Substitutions in a minibinder against a bacterial polymorphic toxin protein

An arginine on a target loop stood out in the starting model, held between acidic side chains from the binder's second and third helices. The target was a bacterial polymorphic toxin type 24 domain-containing protein, possibly just one domain of it, and the binder an 80-residue minibinder. Every structure and outcome here was computed, with each verdict resting on a predicted interface rather than an experiment.

Target sequence: MKDPNTWVDVFGLDCENITPRKANNLEGGPLENATQVSGRFPLENGPINGTLFRADNQDNVTSYAVYDDKGMIMKRVDVTGAAHRGVPTPHVIEYGRNTYTDSDGNTITRVQSPDTKARPRPATKEEIP

Starting binder: QSRREREMRRLLREFRREQDRFLRRVRREGLSEAEVDDLEWDIQKEMWAAVQRIGDPRFEEMYYRQFDELERALARLMAA

Backbone model:
Amino acid sequence: MKDPNTWVDVFGLDCENITPRKANNLEGGPLENATQVSGRFPLENGPINGTLFRADNQDNVTSYAVYDDKGMIMKRVDVTGAAHRGVPTPHVIEYGRNTYTDSDGNTITRVQSPDTKARPRPATKEEIP
Amino acid sequence: QSRREREMRRLLREFRREQDRFLRRVRREGLSEAEVDDLEWDIQKEMWAAVQRIGDPRFEEMYYRQFDELERALARLMAA
């Protein structure tokens, strides 16, 4: 079985990790105007048309969440960390919407969590900060 | 009370018990955020499937009420 790093050694290339941007160097990326938080990302009542992110103790961005014009989460991008459902990081969890009528007759729209489309997807290059 | 209403109440109690076990596990084991997300996803998928099968808007409303309570509890538990 080939050593997964054999070609790196032969060519002298450093392929150890493509490190996500640090929390203090987000200019020019998807998180340029994002706000750092330390807890769970809210599913609703987030920043309108905004982005929240988390970083580890070494200021590496670990994940971020993007919100729509009603402050409801559209997606979470996990940049580093464990695989979800067999999809390694960086991956994306997309959130849907669900609508029901409450006891007062009002139409209520909620984040559909879990997303019934099921699996996370790999992140695109544009989604990696 | 109808047969459907009794089943909905039974399921909501089962949901609560599963959610309480999950919260106790998160606290006890110090689960990482990824582990919490995977477990919550599996639990909520099963509950949501039941909500969809029954198709009663009152059941859906109660499901979201329990879901909101769970999310608040997780937020408190995982705050530094």
């Amino acid at each position: 079985m080939k050593d997964p790093n054999t070609w790196v050694d032969v060519f002298g290339l450093d392929c150890e990790n493509i490190t996500p941007r640090k929390a203090n160097n987000l200019e020019g990326g998807p998180l340029e105007n994002a706000t750092q938080v330390s807890g769970r990302f809210p599913l609703e009542n987030g920043p309108i048309n905004g982005t929240l992110f988390r970083a580890d103790n070494q200021d590496n961005v670990t994940s971020y969440a993007v919100y729509d014009d009603k402050g409801m989460i559209m997606k979470r991008v996990d940049v580093t960390g464990a695989a979800h459902r067999g999809v390694p990081t960086p991956h994306v969890i997309e959130y849907g919407r669900n609508t029901y009528t409450d006891s007062d007759g009002n139409t209520i729209t909620r984040v559909q969590s879990p997303d019934t489309k099921a699996r996370p997807r790999p992140a695109t290059k544009e989604e990696i900060p | 009370q109808s047969r459907r209403e009794r089943e909905m109440r039974r399921l909501l109690r089962e949901f609560r018990r599963e959610q309480d076990r999950f919260l106790r596990r998160v606290r006890r084991e110090g689960l990482s955020e990824a582990e919490v997300d995977d477990l919550e996803w599996d639990i909520q998928k099963e509950m949501w499937a039941a909500v969809q099968r029954i198709g009663d808007p009152r059941f859906e409303e109660m499901y979201y009420r329990q879901f909101d309570e769970l999310e608040r509890a997780l937020a408190r538990l995982m705050a530094a």

Names such as R40, that loop arginine, always denote target residues; binder residues go by position. Positions 33 to 52 lay on helix 2, and 60 to 79 on helix 3. Each design was made from the parent, the best so far, and only an improvement replaced it.

The first design changed E to N at position 33, A to V at 34 and W to F at 48. The glutamate had paired with R54, the alanine had grazed A82 and H84, and the tryptophan had rested on N98. Binding was predicted to strengthen, and all three were kept. The asparagine hydrogen-bonded to the S38 backbone, the valine brushed R54, R76 and D78, and the phenylalanine met N98 and Q112. Any of these might have helped.

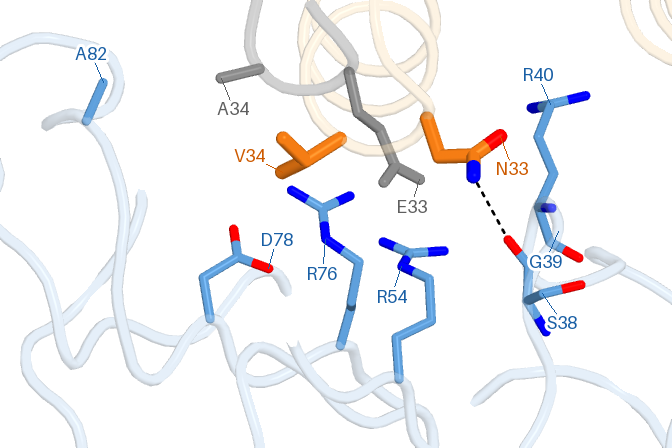
E to N at 33 and A to V at 34 near S38, R54 and R76, with old side chains gray, new ones orange and target residues blue. Throughout, dashed lines are the polar contacts of just the one model drawn; the discussion ignores those that don't recur across predictions.

Next came W to D at position 41, which had spread over H84, I93 and Y95, and E to M at 60, which had touched N98 and Y100. This pair was predicted to strengthen binding and was carried forward. The aspartate formed a salt bridge with R76 and a hydrogen bond with Y95, while the methionine lay on Y100. Both charge pairing and nonpolar packing plausibly contributed.

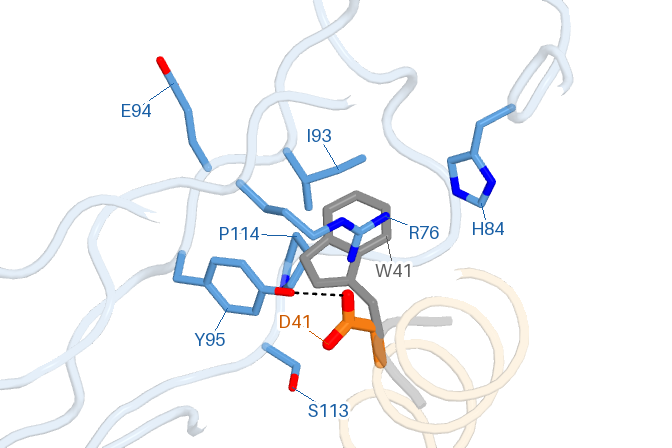
W to D at 41, with R76, Y95 and P114.

E to Y at position 40 replaced a salt-bridge partner of R40, alongside Q to R at 52, which had no stable contact. Predicted binding was essentially unchanged, so the parent stayed. The tyrosine lay against R40 and L43, perhaps compensating for the lost charge pair, and the arginine only skimmed Q112 and T116.

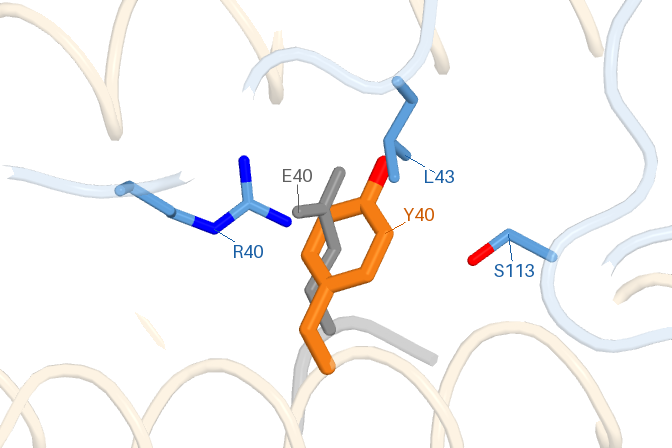
E to Y at 40, with R40 and L43.

Another design combined K to R at position 45, beside P114, D115 and T116, with A to E at 79, off the interface. It made no appreciable difference to predicted binding. The arginine hydrogen-bonded to the D115 backbone but approached R85, where repulsion may have cancelled the gain. The glutamate found no partner.

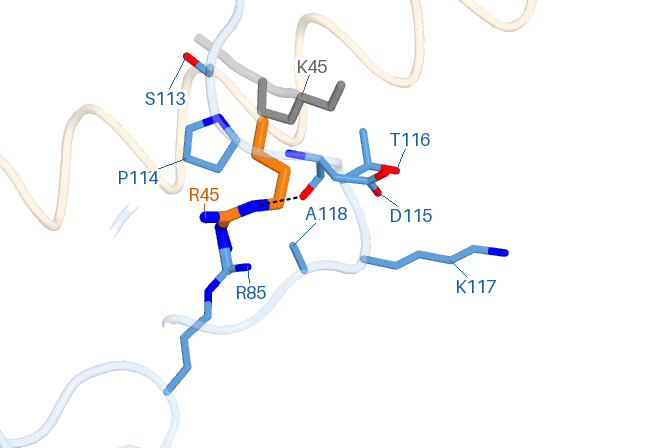
K to R at 45, with R85, D115 and T116.

N to E at position 33 came with M to K at 60. The asparagine had touched S38 through R40 and R54, the methionine Y100. Together they were predicted to weaken binding. The glutamate paired with R54 and R76 and the lysine stayed on Y100, but the binder shifted, separating position 37 from R54 and 38 from R76. That reshuffling may have been the cost.

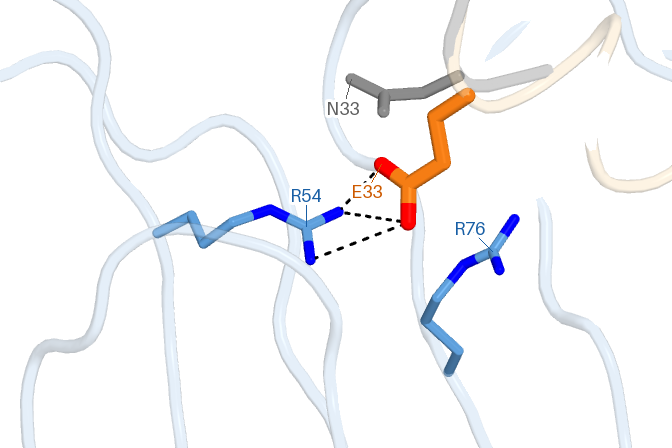
N to E at 33 near R54 and R76, with the old binder laid onto the new pose.

The same asparagine was then changed, N to T at position 33, with D to M at 41, the partner of R76 and Y95. The prediction was weaker binding. Threonine retained only R40, and methionine touched I93 and P114. Nonpolar contact apparently could not replace the lost polar bonds.

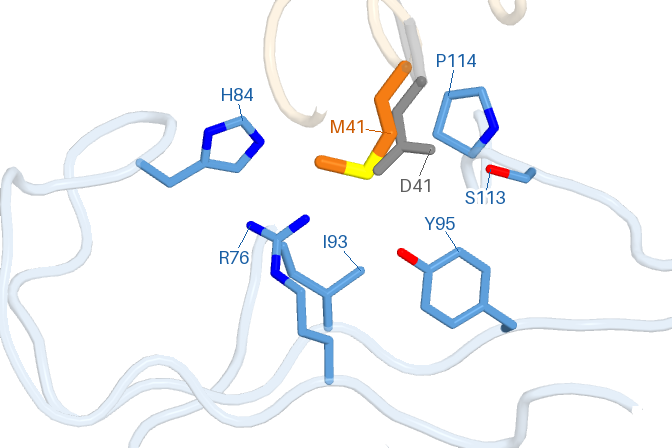
D to M at 41, with R76, I93 and P114.

N to E at position 33 and E to Y at 40 were then combined, replacing the asparagine along the S38 loop and the glutamate paired with R40. The combination was predicted to strengthen binding and became the parent. The new glutamate engaged R54 and the G39 backbone, the tyrosine covered R40 and L43, and the aspartate at 37 gained a salt bridge to R76. Each substitution had appeared earlier without benefit, so their context probably mattered.

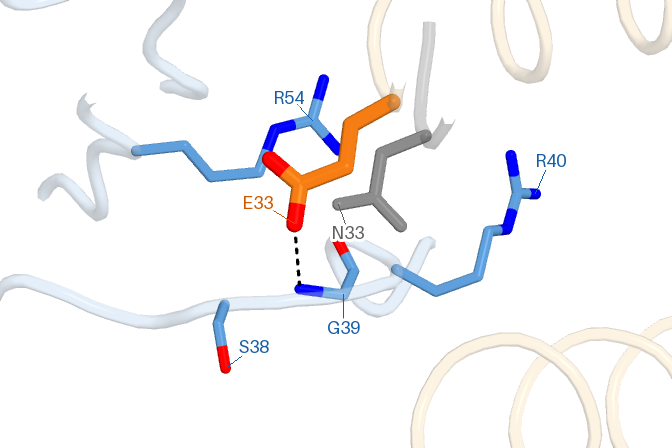
N to E at 33, with G39, R40 and R54.

E to T at position 33 and D to I at 37 altered that glutamate and the aspartate bridging R40, R54 and R76. Modelled binding weakened sharply. Threonine hardly reached R54, and isoleucine merely leaned on R76, suggesting that this arginine cluster needed countercharge.

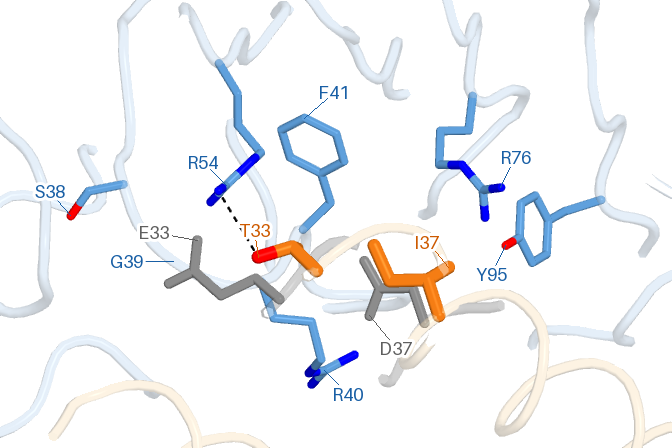
D to I at 37 and E to T at 33, with R40, R54 and R76.

D to A at position 41 was paired with F to L at 67. In this parent the aspartate touched R76, S113 and P114, and the phenylalanine L43 and V111. These were predicted to weaken binding greatly. Alanine only grazed P114 and T116, leucine made no lasting contact, and the binder moved, probably because both helices had lost a hold.

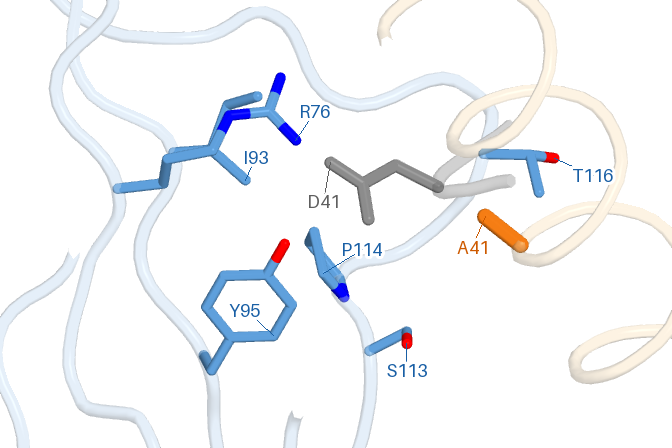
D to A at 41, with R76, S113 and P114.

D to Q at positions 37 and 42 put amides where acids had engaged the arginine cluster and R85, respectively. Much weaker binding was predicted. The glutamine at 37 scarcely met R76 and Y95, and the other had no steady partner. Polarity without charge seemed insufficient.

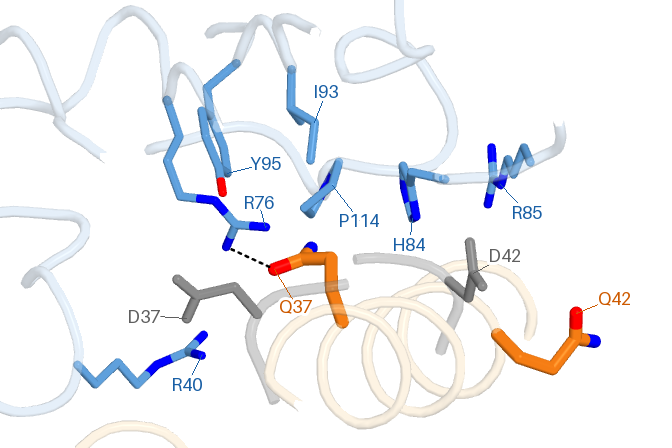
D to Q at 37 and 42, with R40, R76 and R85.

D to H at position 38 and D to V at 41 replaced acids paired with R76, the former also near D78 and H84. Predicted binding fell steeply. Histidine hydrogen-bonded to D78 and valine touched P114, but relieving the repulsion from D78 apparently counted for less than the lost salt bridges.

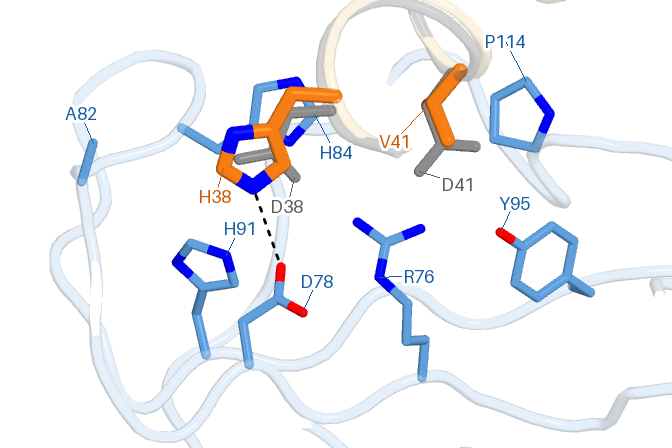
D to H at 38 and D to V at 41, with R76, D78 and P114.

One design made Q to L at position 52, D to E at 68 and A to E at 75. The aspartate had paired with R110 near E44, while the glutamine had brushed T116 and the alanine R40. The set was predicted to weaken binding severely. The glutamate at 68 kept R110, and the other two made no stable contact. Position 33 lost its bonds to G39 and R54, though the local contacts did not explain why.

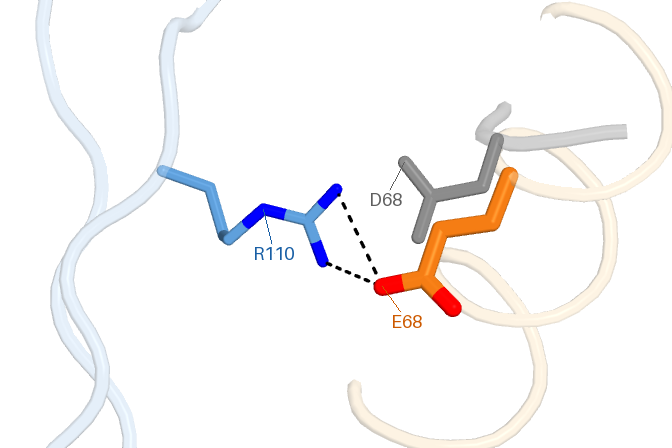
D to E at 68, with R110.

Y to D at position 64 replaced a ring lying on Y100 and R110 and hydrogen-bonded to N98 and the V111 backbone; L to W at 74 changed a neighbour of R40. Binding was expected to weaken. The aspartate bonded to Y100 and R110, and the tryptophan stayed on R40, which lost its salt bridge to position 37. Either the missing ring or that disturbance could have been responsible.

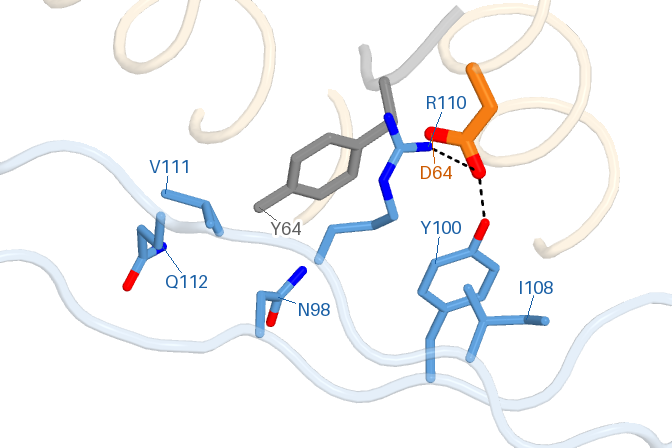
Y to D at 64, with N98, Y100 and R110.

E to Q at position 33, F to Y at 67 and D to E at 68 changed the partners of R54, of L43 and V111, and of R110. Though conservative, they were predicted to weaken binding greatly. Glutamine touched R54 without a salt bridge, tyrosine kept L43 but not V111, and glutamate still paired with R110. Both designs with the longer acid at 68 fared badly, casting suspicion on it without isolating it.

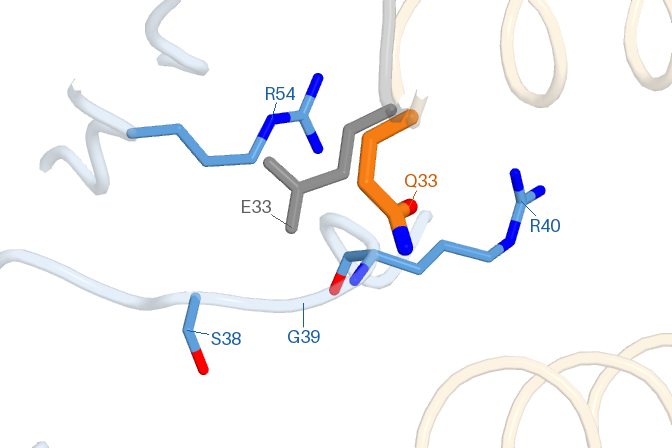
E to Q at 33, with G39, R40 and R54.

E to H at position 33 and D to W at 38 put rings in place of acids paired with R54 and R76. Computed binding weakened. Histidine reached the S38 backbone and tryptophan rested on H84, but both salt bridges were gone, the likely cause.

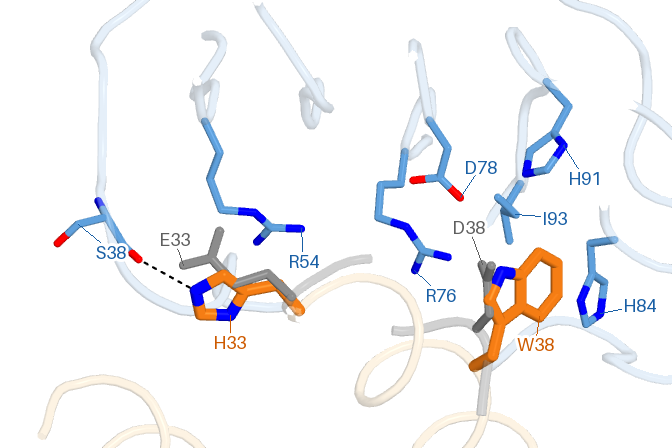
D to W at 38 and E to H at 33, with R54, R76 and H84.

Q to T at position 44, lightly touching S113, accompanied Y to H at 64, the ring against Y100 and R110. The pair was predicted to weaken binding. Threonine settled on S113 and histidine kept most of the tyrosine's partners. However, the V111 backbone bond disappeared, as did the packing of position 67, suggesting a less well seated helix 3.

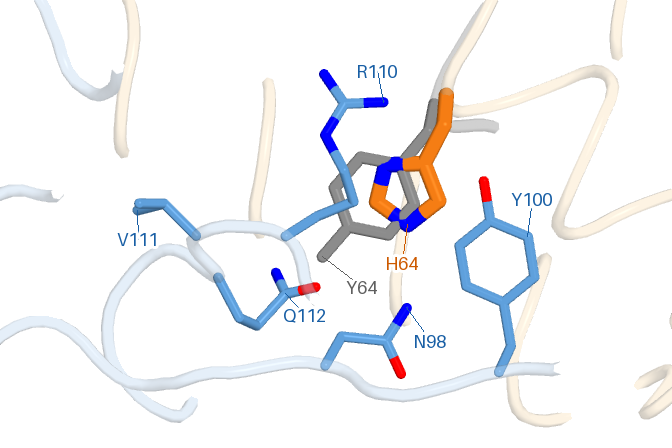
Y to H at 64, with Y100, R110 and V111.

D to F at position 37 and D to E at 38 changed adjacent acids facing the arginine cluster. Weaker binding was predicted. The binder shifted, with phenylalanine on H84 and I93 and glutamate on H84 and R85. These contacts presumably did not repay the salt bridges given up.

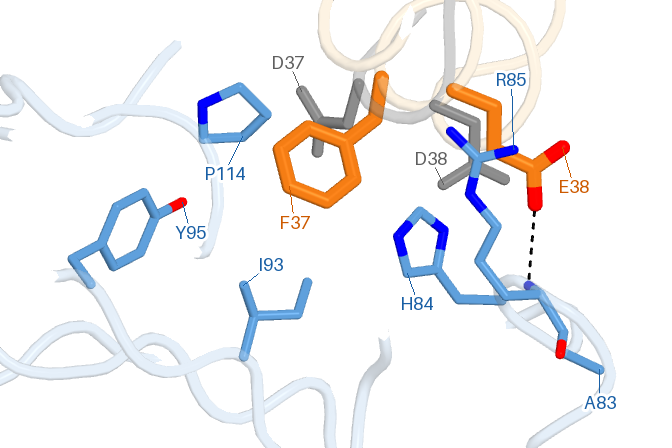
D to E at 38 and D to F at 37 near H84, R85 and I93, with the old binder laid onto the new pose.

The best design was the one that restored E at position 33 and added Y at 40, retaining V at 34, D at 41, F at 48 and M at 60. It was predicted to bind far more strongly than the start, with a confidently modelled interface.

Final binder: QSRREREMRRLLREFRREQDRFLRRVRREGLSEVEVDDLYDDIQKEMFAAVQRIGDPRFMEMYYRQFDELERALARLMAA

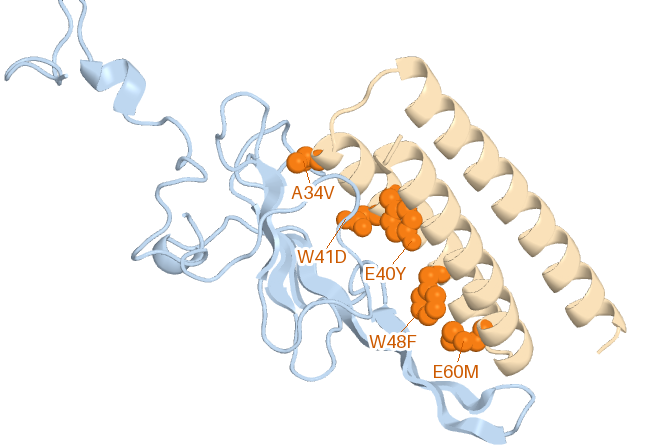
The final complex, with the target pale blue, the binder pale orange and side chains that differ from the start as orange spheres.

The predictions favored an acidic helix 2: glutamate at 33 for R54, aspartate at 37 among R40, R54 and R76, aspartates at 38 and 41 for R76, and aspartate at 42 for R85. Around these they favored aromatic or nonpolar side chains, with tyrosine at 40 on R40 and L43, phenylalanine at 48 by N98, methionine at 60 and tyrosine at 64 on Y100, and phenylalanine at 67 on L43 and V111. A short aspartate at 68 suited R110. They disfavored neutralizing the central acids, replacing the rings at 64 and 67, and lengthening the acid at 68, although substitutions always came in groups and each single preference remained an inference.